# Editing a minibinder against an SCP domain-containing protein from Niastella

Target sequence: MNDYRRKKGLPALSMNASINAEAQRHSENMAARRTSFSHNGFQGRIKRISSSLNGGIENAAENVAMGSTSAQDVVNGWLTSSMHKRNIEGHYNLTGIGVAADKKGVLYFTQIFVAN

Starting binder sequence: QLELYFKVKADDVSPKTIARIARNLMEILTLEADTLSREQLRRKMQRVADKPAPGKNATVRVREGGFEFVLEPRPV

Predicted starting complex, target first:
Amino acid sequence: MNDYRRKKGLPALSMNASINAEAQRHSENMAARRTSFSHNGFQGRIKRISSSLNGGIENAAENVAMGSTSAQDVVNGWLTSSMHKRNIEGHYNLTGIGVAADKKGVLYFTQIFVAN
Amino acid sequence: QLELYFKVKADDVSPKTIARIARNLMEILTLEADTLSREQLRRKMQRVADKPAPGKNATVRVREGGFEFVLEPRPV
Repeated sequence: MNDYRRKKGLPALSMNASINAEAQRHSENMAARRTSFSHNGFQGRIKRISSSLNGGIENAAENVAMGSTSAQDVVNGWLTSSMHKRNIEGHYNLTGIGVAADKKGVLYFTQIFVAN
Repeated sequence: QLELYFKVKADDVSPKTIARIARNLMEILTLEADTLSREQLRRKMQRVADKPAPGKNATVRVREGGFEFVLEPRPV
């Protein structure tokens, strides 16, 4: 990801602690069924991230995924989707990742990208 | 586009531990997939996978479309 972005003149993508925390909280909320498997609350997550970054967010995106870890089945995990390709070209410089599991071993993934 | 597959055969590893491993593997893919070869990625992911589940065999394998993480009981 970062080598491709460098060749295109885009900023390097780096992990951010506040973005990680918001992504993790959303994954935990989905796993606990406090919210649906969705982007519910996305604007609130971005507002809190913006506050931690002293404002200045120009753009943001979010991807969610889920998959089982059952021993009986091969689990399809997080997919590096066309979303990541668009995010590379969207001039984002920060990202964060959260993963949570429910009681049945289903994994919920959230990744948030920010341009500031 | 790289995918990460999970095959968890050990029934005594908590879902929280599995989620932490998955999160850390995704971080490696996010930051380094375009920089490292598939074997370099596998080795780095293997190093991360070894730590959180003592007494288990954690294996990261290259496969078509990406990588497979396998967690199974360690033979005594």

The target was an SCP domain-containing protein from Niastella, possibly a single domain of it, and the binder was a 76-residue minibinder. All structures and binding effects described here were computed, not observed in experiments.

The site combined target strand residues I97, V99, A100, L107, F109 and Q111 with a helical segment around W78 and loop residues including M15 and T69. In the starting model, the binder's first strand ran past target residues 76 to 80, while its first helix crossed the largely nonpolar strand surface. Edits always refer to the binder. Each variant was built on and compared with the best design so far, called the reference, which was initially the starting binder.

## Variant 1: A19M + A22V

Judged against the reference, A19M + A22V conferred diminished predicted binding. Both positions lay in the first helix, where A19 had rested against target V99 and A100, and A22 had grazed target V99 and L107. The larger replacements both reached target F109, but the binder shifted, and its R23 lost hydrogen bonds to target N20 and the I97 backbone. The added bulk may have displaced the helix, although neither edit could be blamed individually.

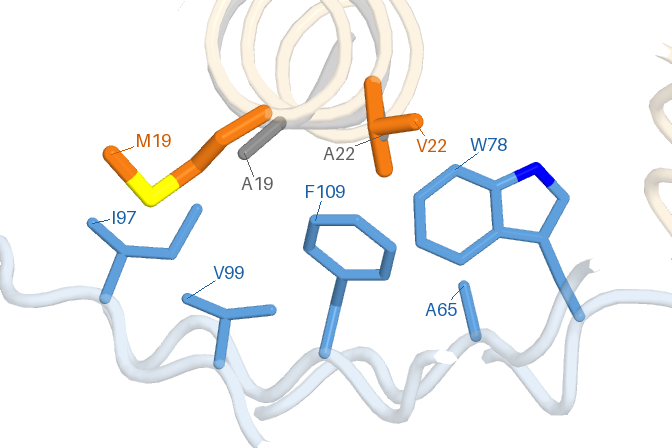
A19M + A22V near target V99 and F109, with the old binder laid onto the new pose, old side chains gray, new ones orange and target residues blue. In every panel, a dashed line is a polar contact in that particular model; a bond that most other predictions lack is treated as absent in the text.

## Variant 2: R23K

Consider R23K. Relative to the reference, predicted affinity was lowered. In the first helix, R23 had lain across target I97 and V99 while hydrogen bonding to target N20 and the I97 backbone. Lysine kept all of this except the bond to N20, and binder M26 also lost contact with target I97. Since the charge was unchanged, arginine's longer reach and branched hydrogen-bonding group probably mattered.

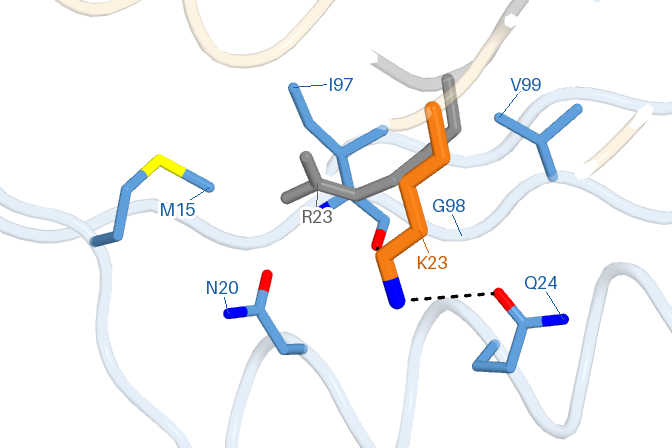
R23K with target N20, I97 and V99.

## Variant 3: Y5L + E27G + A33D

With Y5L + E27G + A33D present, the binder's modelled hold loosened greatly. In the first strand, L5 kept tyrosine's contact with target N76 and added V74. In the helix, G27 only brushed target M15, against which glutamate had rested, and binder T30 lost its hydrogen bond to target Q111. Loop position 33 made no lasting contact either way, but binder D34 now lay near the like-charged target D3. Lost packing, glycine's tendency to destabilize helices and charge repulsion were all plausible contributors.

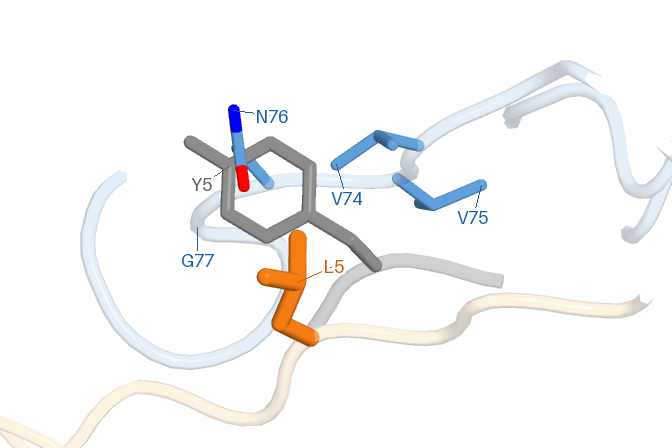
Y5L with target V74, V75, N76 and G77.

## Variant 4: K7R + A19R + L31A

Compared with the reference, K7R + A19R + L31A conferred much weaker predicted binding. No reliable bound arrangement emerged, so only the old contacts could be interpreted. Strand residue K7 had skimmed target V74, while helix residues A19 and L31 had sat against target V99 and A100, and target M15, respectively. A long, charged arginine seemed poorly suited to the nonpolar spot at position 19, and alanine at 31 offered less surface to M15, but these effects were not separated.

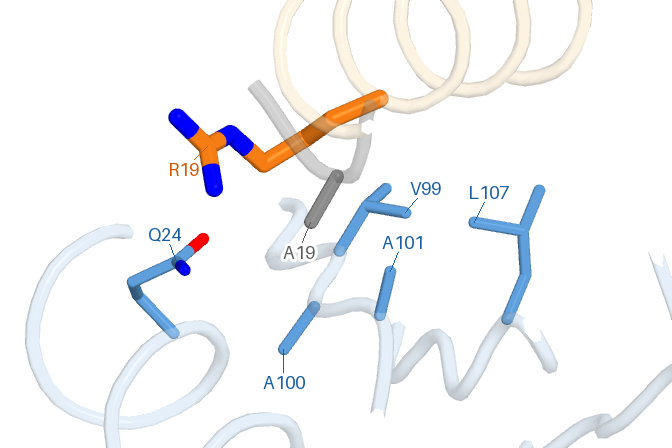
A19R with target V99, A100, A101 and L107.

## Variant 5: A19E

The single edit A19E lowered predicted affinity sharply. Glutamate preserved alanine's contacts with target V99 and A100 and even added a hydrogen bond to the target A101 backbone. However, the binder moved, and its R23 lost the bond to target N20. The new bond apparently could not repay the cost of fitting a larger, charged group against a nonpolar surface. A gained contact did not guarantee a better design.

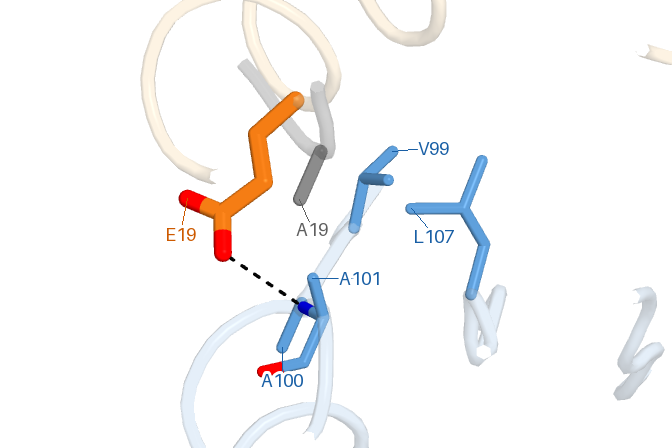
A19E with target V99, A100 and A101.

## Variant 6: E3Q + K9E + L31A

When E3Q + K9E + L31A was present, the computed hold loosened. Strand position 3 exchanged its contact with target L79 for glancing ones nearby, and loop position 9 remained at the fringe of target A71. A31 scarcely reached target M15, which leucine had covered. Along the same helix, R23 lost its bond to target N20 and its packing against I97, and T30 lost its bond to target Q111. Shortening L31 may have unseated the helix, though the other edits could have contributed.

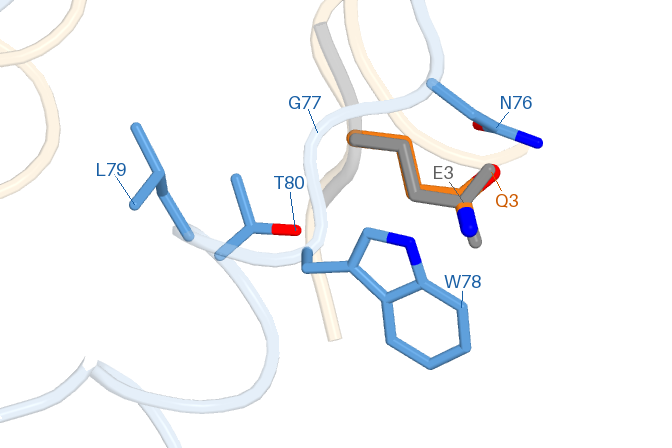
E3Q with target N76, G77, L79 and T80.

## Variant 7: K9P + A19I

Against the reference, K9P + A19I conferred diminished binding in the model. Proline gave up the loop's faint contact with target A71. Isoleucine retained target V99 and A100 and extended to A101, but binder R23 lost contact with target V99. Because isoleucine is nonpolar, this suggested that size, and not just charge, was a problem at position 19. Proline's restriction of the loop remained another possible cause.

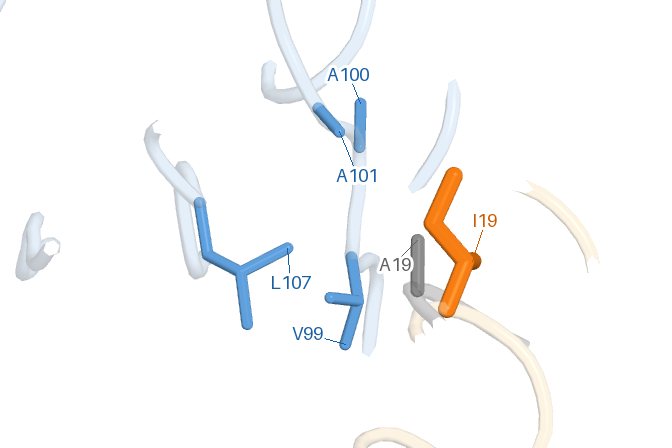
A19I with target V99, A100 and A101.

## Variant 8: Q1N + E3Q

Consider Q1N + E3Q. Predicted affinity was raised, and this variant became the reference. At the binder's N-terminus, the shorter N1 brushed target S81, where glutamine had brushed both T80 and S81. Q3 dropped a negative charge and touched target L79 more lightly than glutamate had. Further along the strand, binder F6 gained contact with target T69. The strand may have settled more favorably, but the contacts did not show which edit helped.

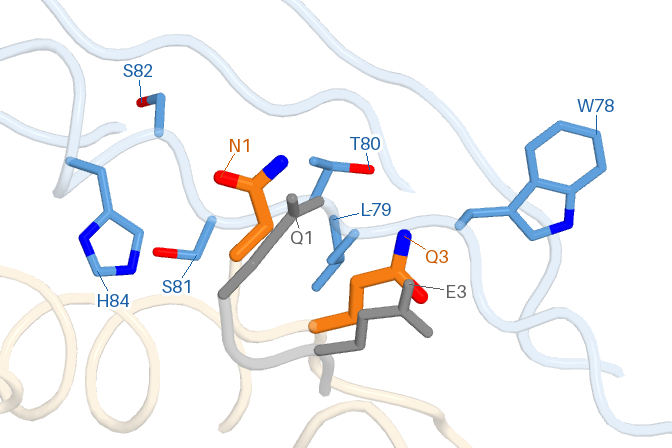
Q1N + E3Q with target L79, T80 and S81.

## Variant 9: E27I + T30W + E68A

With E27I + T30W + E68A in place, the predicted hold loosened severely, and the model gave no dependable placement of the binder. In the reference helix, E27 had leaned on target M15 and T30 had hydrogen bonded to target Q111. E68, in the third strand, had only grazed target V75. Replacing threonine's small hydroxyl-bearing side chain with a bulky ring may have crowded the site, but tryptophan was not tested alone.

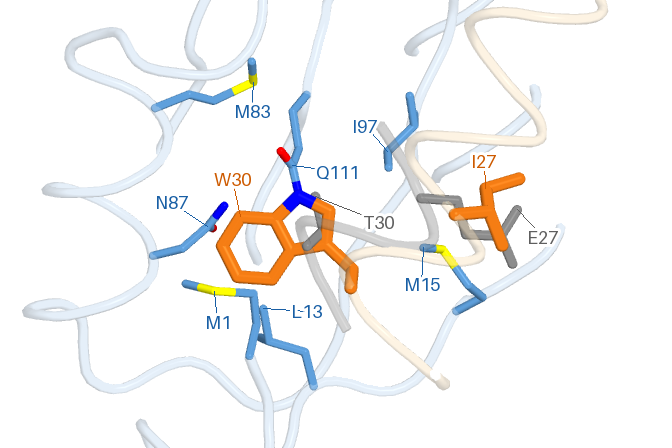
T30W and E27I with target M15, I97 and Q111.

## Variant 10: V8P + I18Y + L29M

Judged against the reference, V8P + I18Y + L29M conferred reduced predicted binding. Strand residue V8 had nestled against target T69 and formed a backbone hydrogen bond with target A71. Proline, which has no backbone NH to donate, lost that bond and most of the packing, and binder F6 also lost target T69. In the helix, Y18 merely brushed target T69, as isoleucine had, and M29 gained a faint contact with target M83. Disruption of the strand was the likeliest explanation.

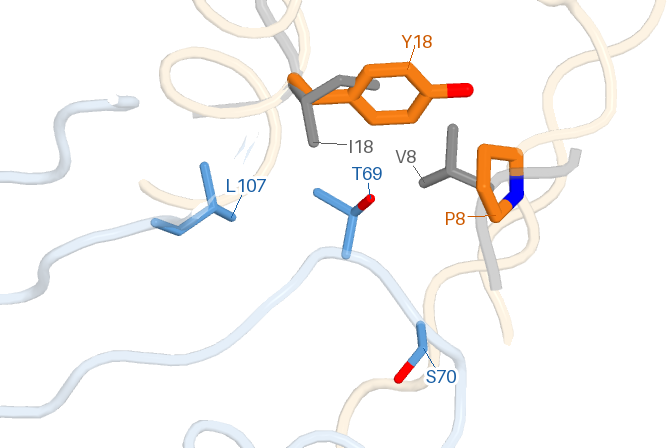
V8P and I18Y with target T69, S70 and L107.

## Variant 11: N24D + L25F + E27Q

For N24D + L25F + E27Q, computed affinity was raised, and these edits were carried into a new reference. All lay in the first helix. Positions 24 and 25 had no persistent target contact before or after, and Q27 rested against target M15 just as glutamate had. The contacts did not explain the gain.

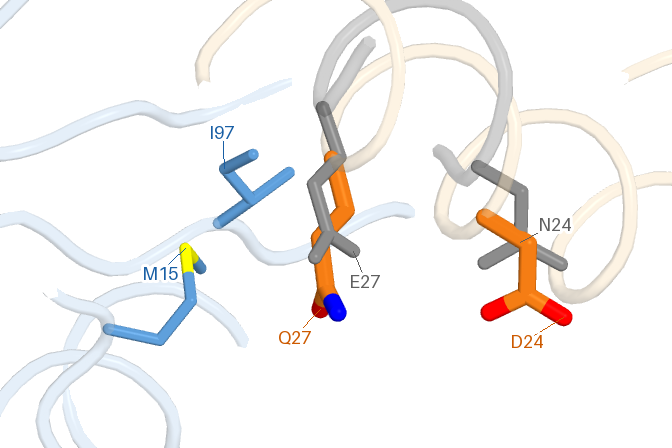
E27Q and N24D, shown with target M15 and I97.

## Variant 12: N1Q + Q27E

With N1Q + Q27E present, the predicted hold stayed about the same, and the reference was kept. Both edits restored starting residues. Q1 skimmed target W78, T80 and S81, where asparagine had sat against T80, and E27 kept the contact with target M15. Unless the two effects cancelled, neither N1 nor Q27 was essential to the earlier gains.

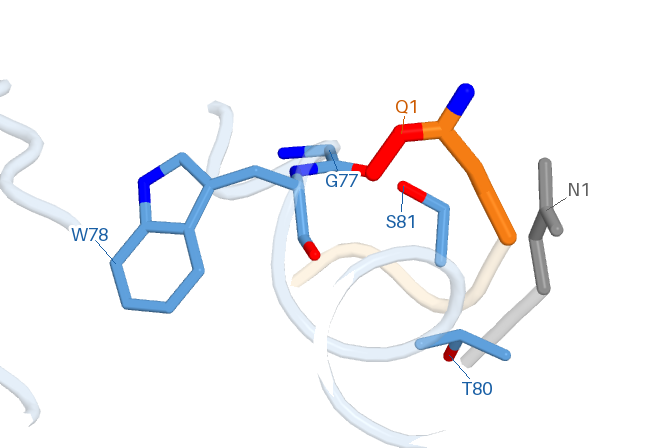
N1Q with target W78, T80 and S81.

## Variant 13: F6R

Relative to the reference, F6R conferred greatly diminished predicted binding. The phenylalanine ring in the first strand had lain against target T69 and L107, whereas arginine found no stable partner. The binder shifted, and its V8 also lost target T69. This single edit suggested that the ring anchored the strand on a patch unsuited to a flexible, charged side chain.

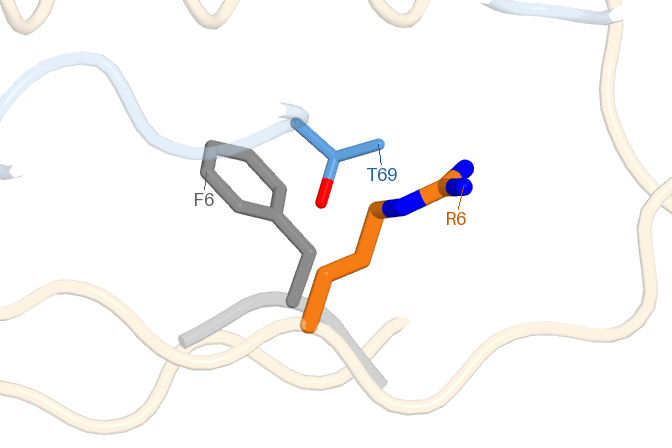
F6R near target T69, with the old binder laid onto the new pose.

## Variant 14: Q3L

Consider Q3L. Predicted affinity was neither clearly raised nor lowered, so the reference stood. Glutamine had only grazed target V75 and T80, while leucine settled against target G77. Binder N1 and T35 also gained contacts with target S81 and D3, respectively. These additions brought no evident benefit, suggesting that this strand position tolerated both polar and nonpolar side chains.

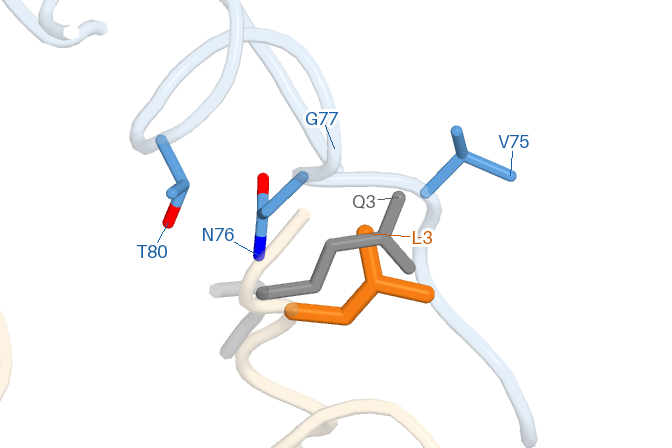
Q3L with target V75, G77 and T80.

## Variant 15: P52L

With P52L present, the modelled hold tightened, and this variant became the reference. Position 52 lay in the second helix, where neither residue made lasting contact with the target, so the interface offered no explanation. Proline interrupts helical hydrogen bonding whereas leucine favors helices, and the gain may therefore have come from a better-formed binder.

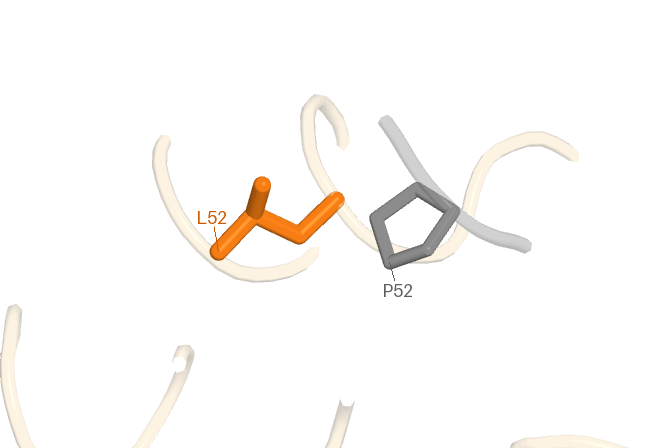
P52L, with no target residue close enough to be drawn.

## Variant 16: N1L + F6R + Q27M

Judged against the reference, N1L + F6R + Q27M conferred far weaker predicted binding. L1 lost asparagine's contact with target S81, while M27 kept glutamine's contact with target M15. R6 abandoned target T69 and L107 and only brushed D73. The binder shifted and its V8 again lost target T69, despite new contacts from binder M26 and T30. Since F6R alone had caused a similar decline, it was probably the main cause.

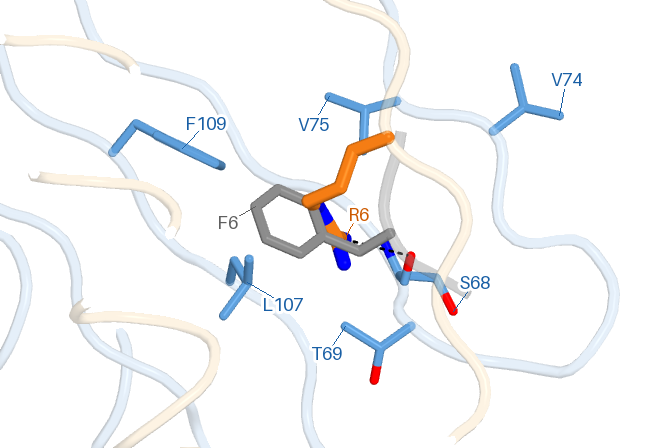
F6R with target T69, V74, L107 and F109.

## The final design

The best design was variant 15, which carried Q1N + E3Q + N24D + L25F + E27Q + P52L. It was predicted to bind far better than the start, and its interface was modelled with confidence.

Final binder sequence: NLQLYFKVKADDVSPKTIARIARDFMQILTLEADTLSREQLRRKMQRVADKLAPGKNATVRVREGGFEFVLEPRPV

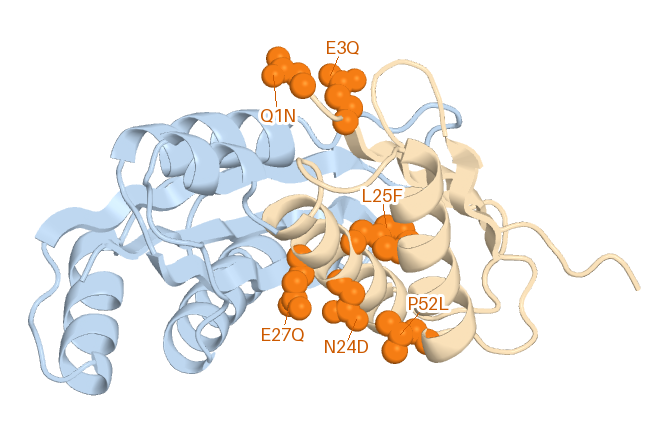
The whole final complex, with the target pale blue, the binder pale orange and side chains that differ from the start as orange spheres.

## What this target wants from a binder

The predictions favored keeping the central contact residues and editing around them. In the binder's first strand, they favored an aromatic F6 against target T69 and L107, and a V8 able to pack against T69 and pair through its backbone.

In the first helix, they favored a small A19 against target V99 and A100, since every larger replacement, alone or in combination, fared worse. Arginine was preferred to lysine at 23, although in the final model it lay along target I97, G98 and V99 without its original hydrogen bonds. Evidence for the remaining helix positions came from combined edits or the structure alone: nonpolar I18 and A22 met target L107 and F109, and M26 met target L79, M83, I97 and F109. Glutamine or glutamate at 27 and leucine at 31 covered target M15, while the small, polar T30 bonded to target Q111. In the following loop, D34 bonded to target H84.

Positions 1 and 3 appeared more tolerant, and leucine was favored over proline at 52, away from the interface. The predictions argued most directly against arginine at 6 and glutamate at 19, and more tentatively against proline at 8, bulk at 19, 22 or 30, and trimming the side chains at 27 and 31.